The target is a CadC family transcriptional regulator from Enterobacterales, and the sequence used here may cover just one of its domains. Its binding site combines an exposed β-strand with neighboring helices and loops.

Target sequence: MTQNPRKLDHHLYGYCIGDNLEFRISPALLVNTLTGISIRLRPTMARLLSYILNHSDERMIEDEKIMRDVFENYGLKCNKQRLWQAINSLKKTLAKCGFSRFIIYRVNNNGFLISNVRIGMLLCYALNSSHLEMFETAKPEKHDQQI

The starting design, a 69-residue minibinder: DEEEDVSEILGIEIDLRKDDDGNWFLLVRADRNKKVRGRNWKEFKKEASEIIDKIVEKVIKEILKFLKQ

Predicted structure:
Amino acid sequence: MTQNPRKLDHHLYGYCIGDNLEFRISPALLVNTLTGISIRLRPTMARLLSYILNHSDERMIEDEKIMRDVFENYGLKCNKQRLWQAINSLKKTLAKCGFSRFIIYRVNNNGFLISNVRIGMLLCYALNSSHLEMFETAKPEKHDQQI
Amino acid sequence: DEEEDVSEILGIEIDLRKDDDGNWFLLVRADRNKKVRGRNWKEFKKEASEIIDKIVEKVIKEILKFLKQ
Repeated sequence: MTQNPRKLDHHLYGYCIGDNLEFRISPALLVNTLTGISIRLRPTMARLLSYILNHSDERMIEDEKIMRDVFENYGLKCNKQRLWQAINSLKKTLAKCGFSRFIIYRVNNNGFLISNVRIGMLLCYALNSSHLEMFETAKPEKHDQQI
Repeated sequence: DEEEDVSEILGIEIDLRKDDDGNWFLLVRADRNKKVRGRNWKEFKKEASEIIDKIVEKVIKEILKFLKQ
């Protein structure tokens, strides 16, 4: 009796960065929800942003892991200088979208820290006819049911 | 104490939105880096996901009630 016969499906829509910035994963889009400015991100930049946001609760996001998971696993050569340039380019892209707060901190020679910002996951739950049927558990009647 | 206020821990916010095809969806924000008692979303992931799903289910039921005319 502890089984859930039907569970809601959700997927990761993206991340929120502070109050007004949204990073959507598919397609990769950075949106300022206050101003309406939006910037489509090229694949490597989108992977970099996804990676650091997904690891934003860590004390340090290691250089070696970023270089491997964002660059090298996709056939791109990377060293610390290229990584630093990519992070700076990301900061500039955030600023173009209206987010200039300093949130990506260098931690010695070992990595980066995300701080001074609230980062949230955005979970998407579709409202479709399948969901309507799932929530109409009995023989549906229209007169005093609002579903 | 530790389960006392999952909503406060997660910072949950729910928006109703349309996608590009005109279909409605709910978008749930859950904070990733808020710490309560040394824990965050990543450490609460499984339990928090179940609670979020239950809350969203209730919200969907209420929305569908008002949309069904």

All structures and binding effects described here come from prediction, and none is an experimental result.

At the start, the binder's second strand pairs with the target's backbone from Ile119 to Leu127, while its helix reaches target residues including His10, Tyr125 and Phe135. Each candidate is made from the running best and compared with it. Changes are always in the binder.

The first candidate, Asp31Ile, is expected to be a stronger binder and becomes the running best. Asp31, on the pairing strand, forms a salt bridge with target Arg118, whereas isoleucine lies against that residue. Exposed salt bridges often contribute little, and a β-branched side chain suits a strand, which may explain why the trade pays. Binder Lys45 also gains a hydrogen bond to target Asn54.

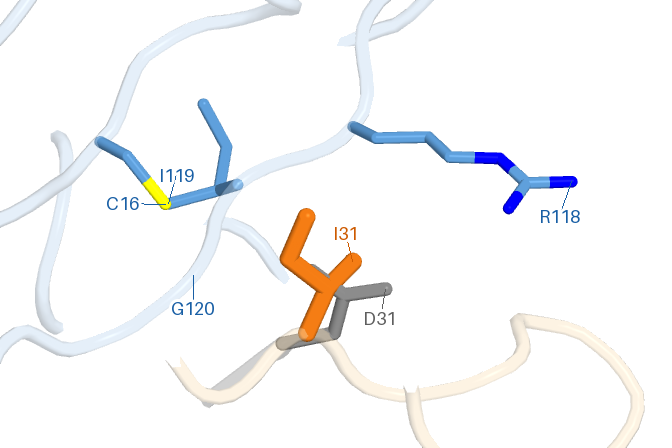
Asp31Ile beside target Arg118, with the old side chain gray, the new one orange and target residues blue. In every panel, a dashed line is a polar contact in that particular model; the description keeps to bonds found in a majority of the models.

Ile52Leu and Lys68Leu together give a candidate expected to bind more weakly. In the helix, Ile52 rests on target Leu123 and Tyr125, but leucine only grazes them. Position 68 goes from no lasting contact to brushing target Ala138. The looser fit at 52 is the likelier cause, though neither change is tested alone.

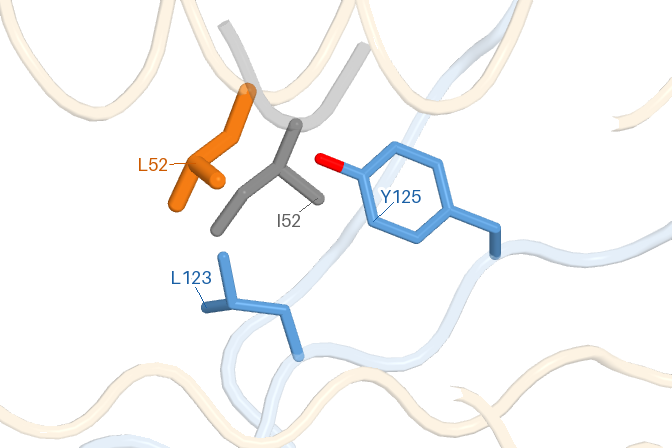
Ile52Leu with target Leu123 and Tyr125.

With Glu57Lys, the prediction is a weaker binder. Both side chains make only glancing contact with target Leu8, so direct contacts explain little. Reversing the charge may disturb this stretch of helix, where binder Asp53 loses its hydrogen bond to target His10.

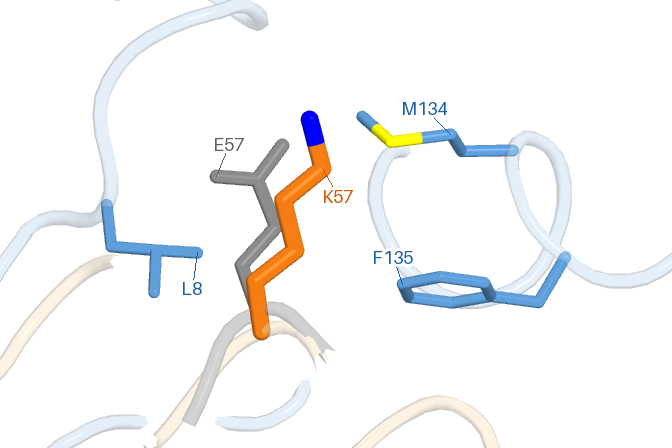
Glu57Lys near target Leu8, Met134 and Phe135.

A candidate combining Ala30Asp, Glu57Met and Leu64Gly is expected to be a weaker binder, and its position on the target is uncertain. Before the changes, Ala30 pairs with and touches target Met121, Glu57 skims target Leu8, and Leu64 covers target Met134 and Phe135. A charge beside methionine or a flexible glycine in the helix could each be costly, but their effects cannot be separated.

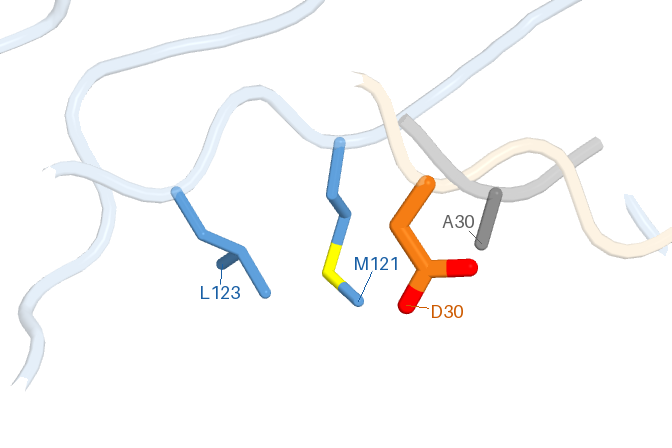
Ala30Asp with target Met121 and Leu123.

Next come Arg29Asp and Ile31Met, for which weaker binding is expected. Arg29 lies on target Cys16 and Leu122 and hydrogen-bonds to the backbone of target Gly18. Aspartate keeps only Leu122 and adds a salt bridge to target Arg118, while Met31 trades Arg118 for target Met121. The new charge pair apparently does not offset the lost contacts, which include those of binder Ile52 with target Leu123 and Tyr125.

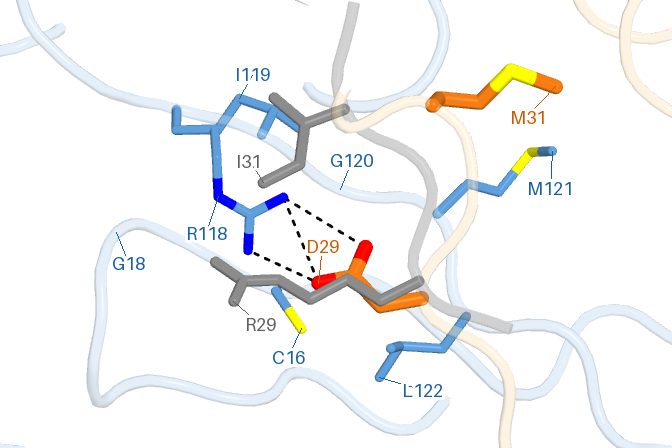
Arg29Asp and Ile31Met among target Cys16, Gly18, Arg118, Met121 and Leu122.

Lys42Asp with Ile63Ala is expected to make a stronger binder, and both changes are carried forward. Neither new helix residue holds a steady target contact, and of the old pair only Ile63 even brushes the target, at Phe135. The benefit may be indirect, since aspartate often stabilizes the start of a helix. Nearby, binder Trp41 gains contact with target Tyr15, and binder Phe44 with target Met121.

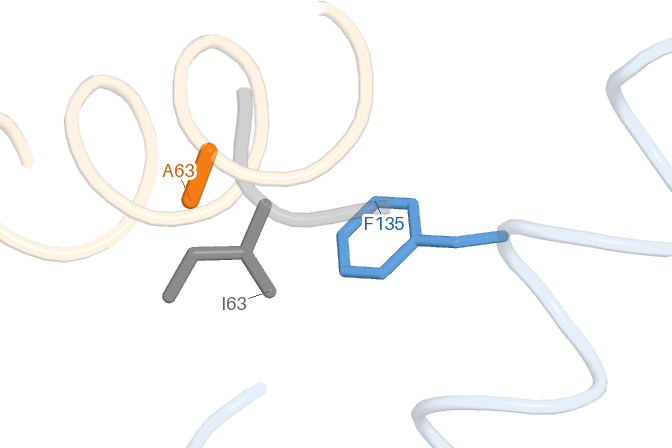
Ile63Ala near target Phe135.

The candidate carrying Leu26Pro, Asn40Leu and Asp53Lys is expected to be a much weaker binder, with no reliable placement on the target. Leu26 pairs with the backbone of target Tyr125 and touches target Leu127, but proline has no amide hydrogen to donate. Lysine cannot accept hydrogen bonds as the Asp53 side chain does at target His10 and Tyr125. Either loss seems more serious than replacing Asn40, a loop residue that only skims target Asp57.

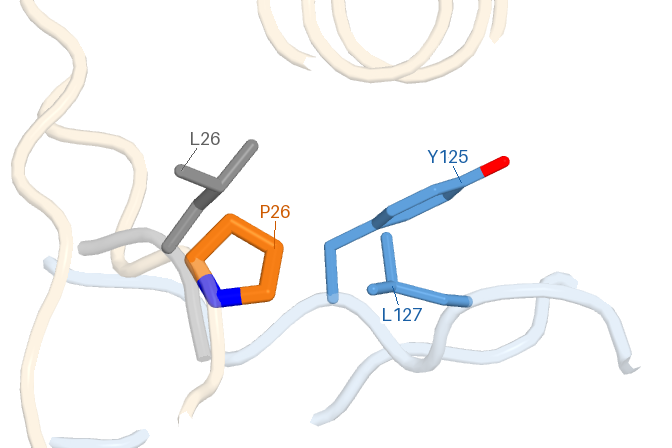
Leu26Pro with target Tyr125 and Leu127.

For Ile60Phe plus Leu64Glu, the expectation is a much weaker binder. Ile60 touches target Leu8, and phenylalanine extends this to target Leu127, His131, Met134 and Phe135. Leu64 has no steady contact in the running best, while glutamate meets target Met134 and forms a salt bridge with target Arg6. More contacts need not mean a better interface: the cost may come from placing a charge against a nonpolar patch.

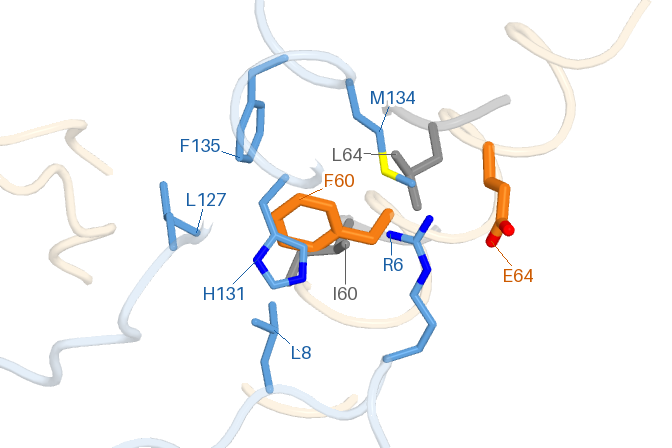
Ile60Phe and Leu64Glu, with the old binder laid onto the new pose, among target Arg6, Leu8, Leu127, His131, Met134 and Phe135.

Val28Ser, on its own, is expected to weaken binding. Serine keeps the strand pairing with target Leu123 and adds a side-chain hydrogen bond to its backbone, but gives up valine's contact with target Tyr125. Binder Ile52 also leaves Leu123. This suggests that nonpolar bulk matters more here than an extra polar bond.

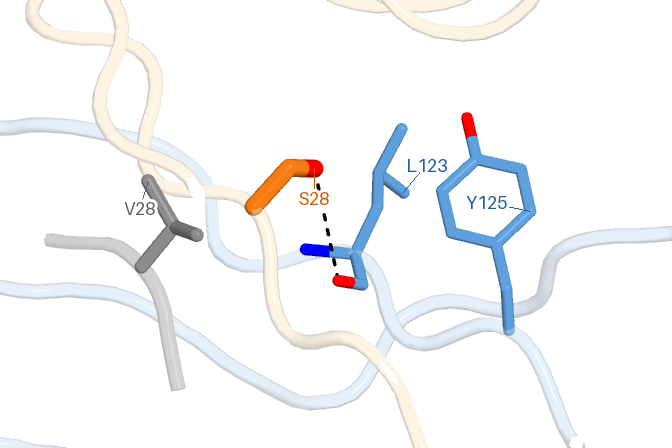
Val28Ser with target Leu123 and Tyr125.

Arg29Leu, Ala30Ile and Ile60Phe yield a candidate expected to be a stronger binder, and it takes over as the running best. Leu29 drops arginine's bond to target Gly18 but covers target Cys16, Gly120 and Leu122. Ile30 keeps the pairing with target Met121 and adds side-chain contact, while position 60 moves from target Leu8 to Leu127 and His131. The binder shifts, bringing its Asn40 and Trp41 against target Asn54.

Better nonpolar coverage is a plausible reason, though no single change can be credited. Phenylalanine at 60 is evidently acceptable here, which casts more suspicion on the earlier Leu64Glu.

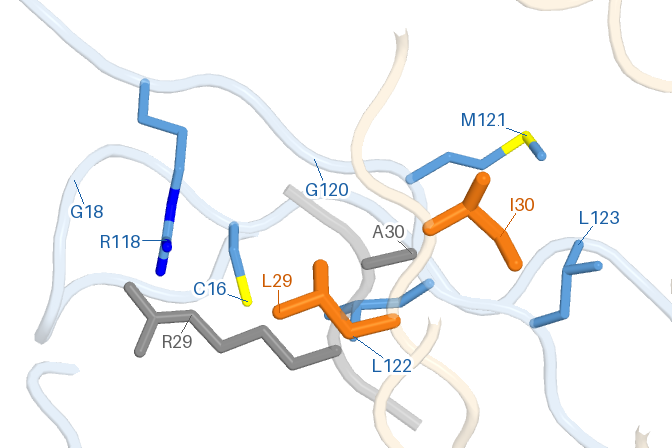
Arg29Leu and Ala30Ile among target Cys16, Gly18, Gly120, Met121, Leu122 and Leu123.

Asn40Thr leaves expected binding about the same, so the running best stands. Threonine sits against target Asn54 and His55 just as asparagine does, suggesting that either small polar residue suits this loop position.

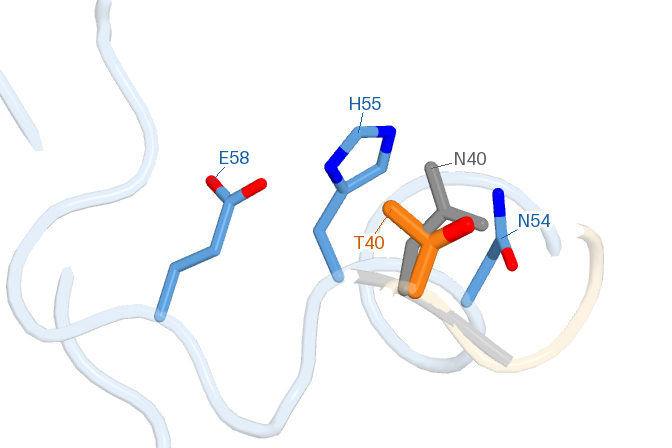
Asn40Thr near target Asn54, His55 and Glu58.

Pairing Phe25Tyr with Ser49Lys produces what is expected to be a weaker binder. On the strand, Phe25 touches target Tyr13 and Cys124, and tyrosine keeps only Cys124. In the helix, Ser49 hydrogen-bonds to target His10, whereas lysine merely leans on it. Each change gives something up, so this candidate cannot show which loss matters.

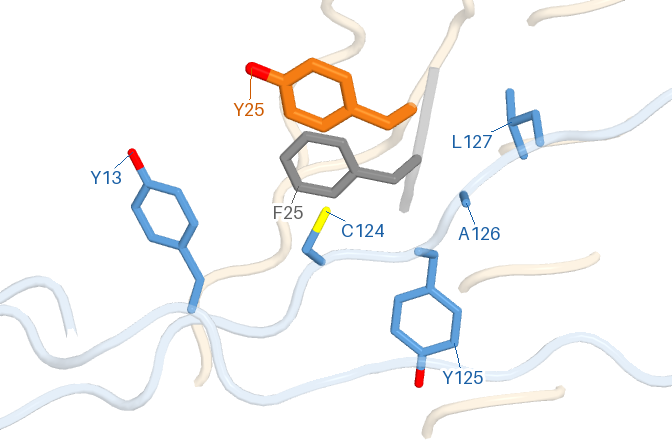
Phe25Tyr with target Tyr13 and Cys124.

When Phe25Tyr comes with Asn40Thr, expected binding is essentially unchanged, and neither is kept. Tyr25 again loses target Tyr13, and Thr40 preserves the contacts with target Asn54 and His55. That points toward Ser49Lys as the trouble in the previous candidate.

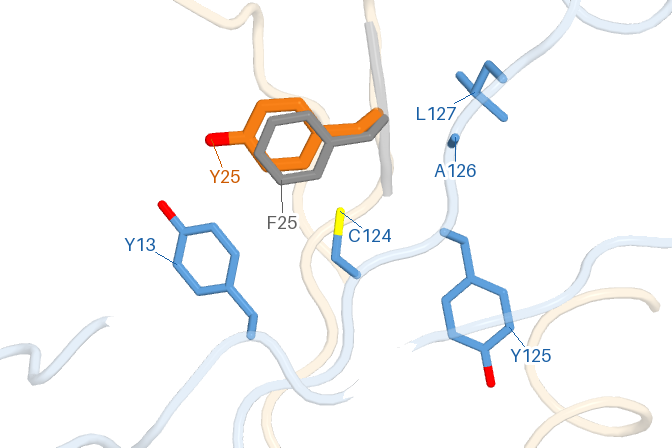
Phe25Tyr beside target Tyr13, Cys124 and Tyr125.

A much weaker binder is expected from Leu16Val and Arg32Ala. Leu16, on the first strand, reaches target Phe135, and Arg32, on the second, forms a salt bridge with target Asp57. Neither shorter replacement holds a contact. The binder shifts, and its Asn40 leaves target Asn54 and His55. The original residues may anchor opposite ends of the interface, though their separate contributions are unknown.

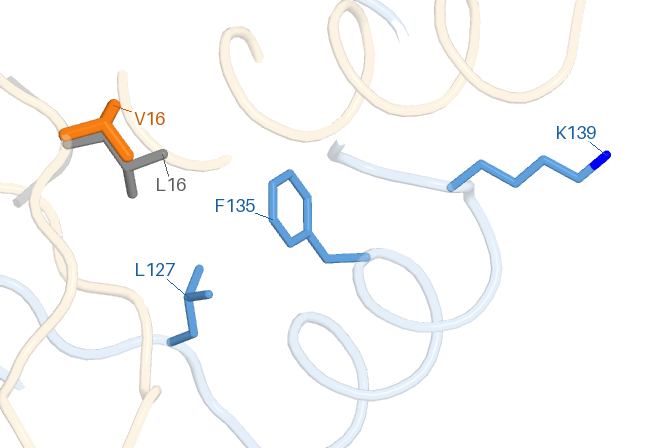
Leu16Val near target Leu127, Phe135 and Lys139.

Phe25Tyr with Val59Ala is expected to bind about as well as the running best, which stays in place. Tyrosine retains target Cys124 without Tyr13, and neither residue at helix position 59 has a lasting target contact. The binder shifts, with gains and losses that seem to balance: its Leu64 meets target Leu132, while its Arg17 loses a salt bridge to target Glu22.

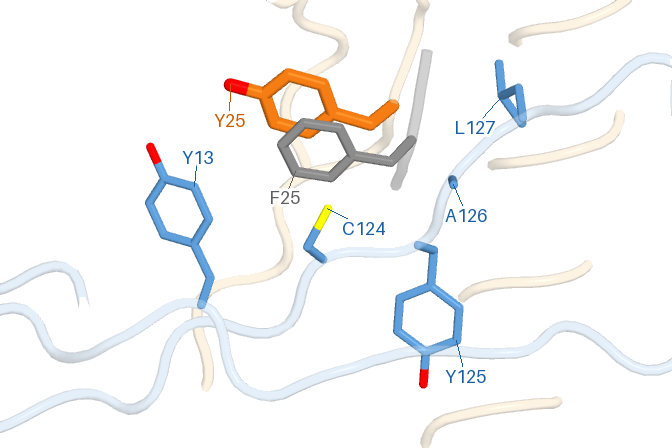
Phe25Tyr shown with target Tyr13, Cys124 and Leu127.

Tested alone, Ser49Lys is expected to be a weaker binder. Serine's hydrogen bond to target His10 disappears, and lysine hardly reaches the ring. This isolates a cost at position 49 and suggests that a short hydrogen-bonding side chain fits there better than a long, charged one.

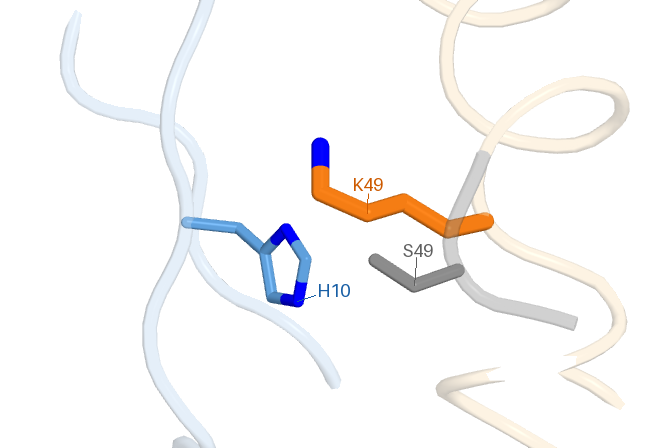
Ser49Lys with target His10.

Phe25Tyr by itself makes no appreciable difference to expected binding and is not adopted. Contact with target Cys124 persists, that with target Tyr13 goes, and binder Trp24 picks up target Leu127. The position appears to accept either aromatic ring.

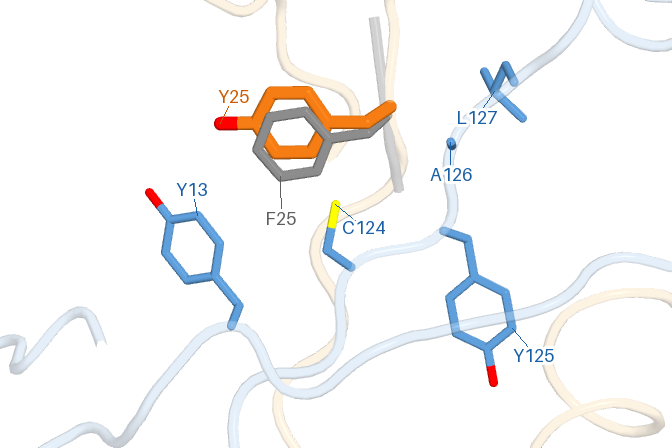
Phe25Tyr near target Tyr13 and the stretch from Cys124 to Leu127.

With Asp5His, the candidate is expected to be neither a stronger nor a weaker binder, and the running best is retained. Neither side chain at this loop position has a steady target contact, consistent with the lack of effect.

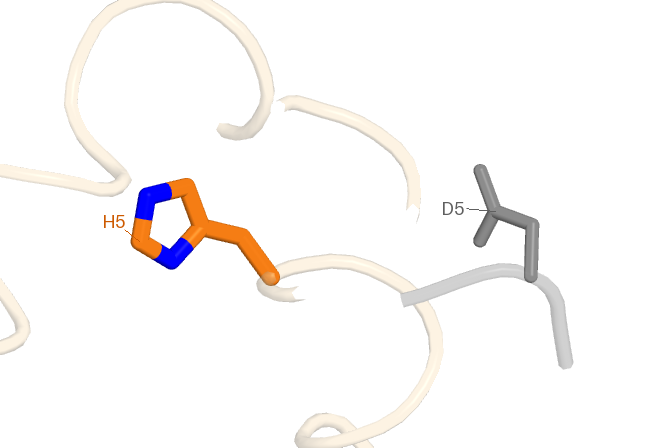
Asp5His, with the old binder laid onto the new pose and no target residue close enough to draw.

The best design overall carries Arg29Leu, Ala30Ile, Asp31Ile, Lys42Asp, Ile60Phe and Ile63Ala. It is expected to be a much stronger binder than the starting design, and its interface is predicted with confidence. In this complex, binder Asp42 does reach the target, hydrogen-bonding to Asn54.

Final sequence: DEEEDVSEILGIEIDLRKDDDGNWFLLVLIIRNKKVRGRNWDEFKKEASEIIDKIVEKVFKEALKFLKQ

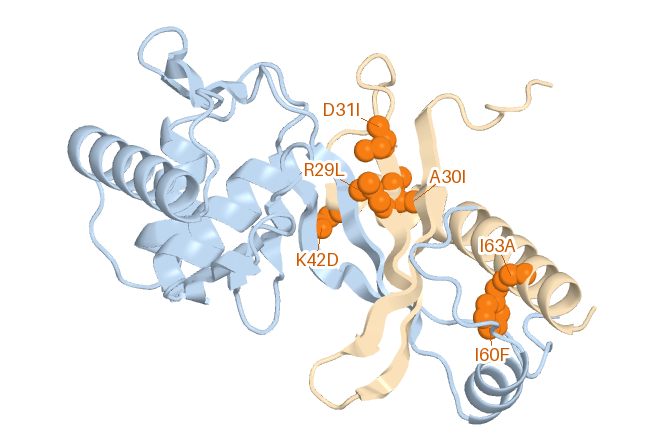
The final complex, with the target pale blue, the binder pale orange and side chains that differ from the start as orange spheres.

For this target, the predictions favor a binder strand whose residues 26, 28 and 30 pair with target Tyr125, Leu123 and Met121. That strand does best with nonpolar side chains: valine at 28, leucine at 29 and isoleucine at 30 and 31, with either phenylalanine or tyrosine at 25. Along the helix, they favor Ile52 against target Leu123, Ser49 and Asp53 hydrogen-bonding to target His10, and Phe60 and Leu64 covering the target patch from Leu127 to Phe135. At the edges, the preferred design keeps binder Leu16 on target Phe135, binder Arg32 paired with target Asp57, and binder Trp41 and Asp42 against target Asn54.

The clearest things to avoid are serine at binder position 28 and lysine at 49 or 57, each predicted to weaken binding on its own. Combined changes also argue, less directly, against proline in the pairing strand, aspartate at 29 or 30, lysine at 53, glycine or glutamate at 64, and shortening residues 16 and 32 together.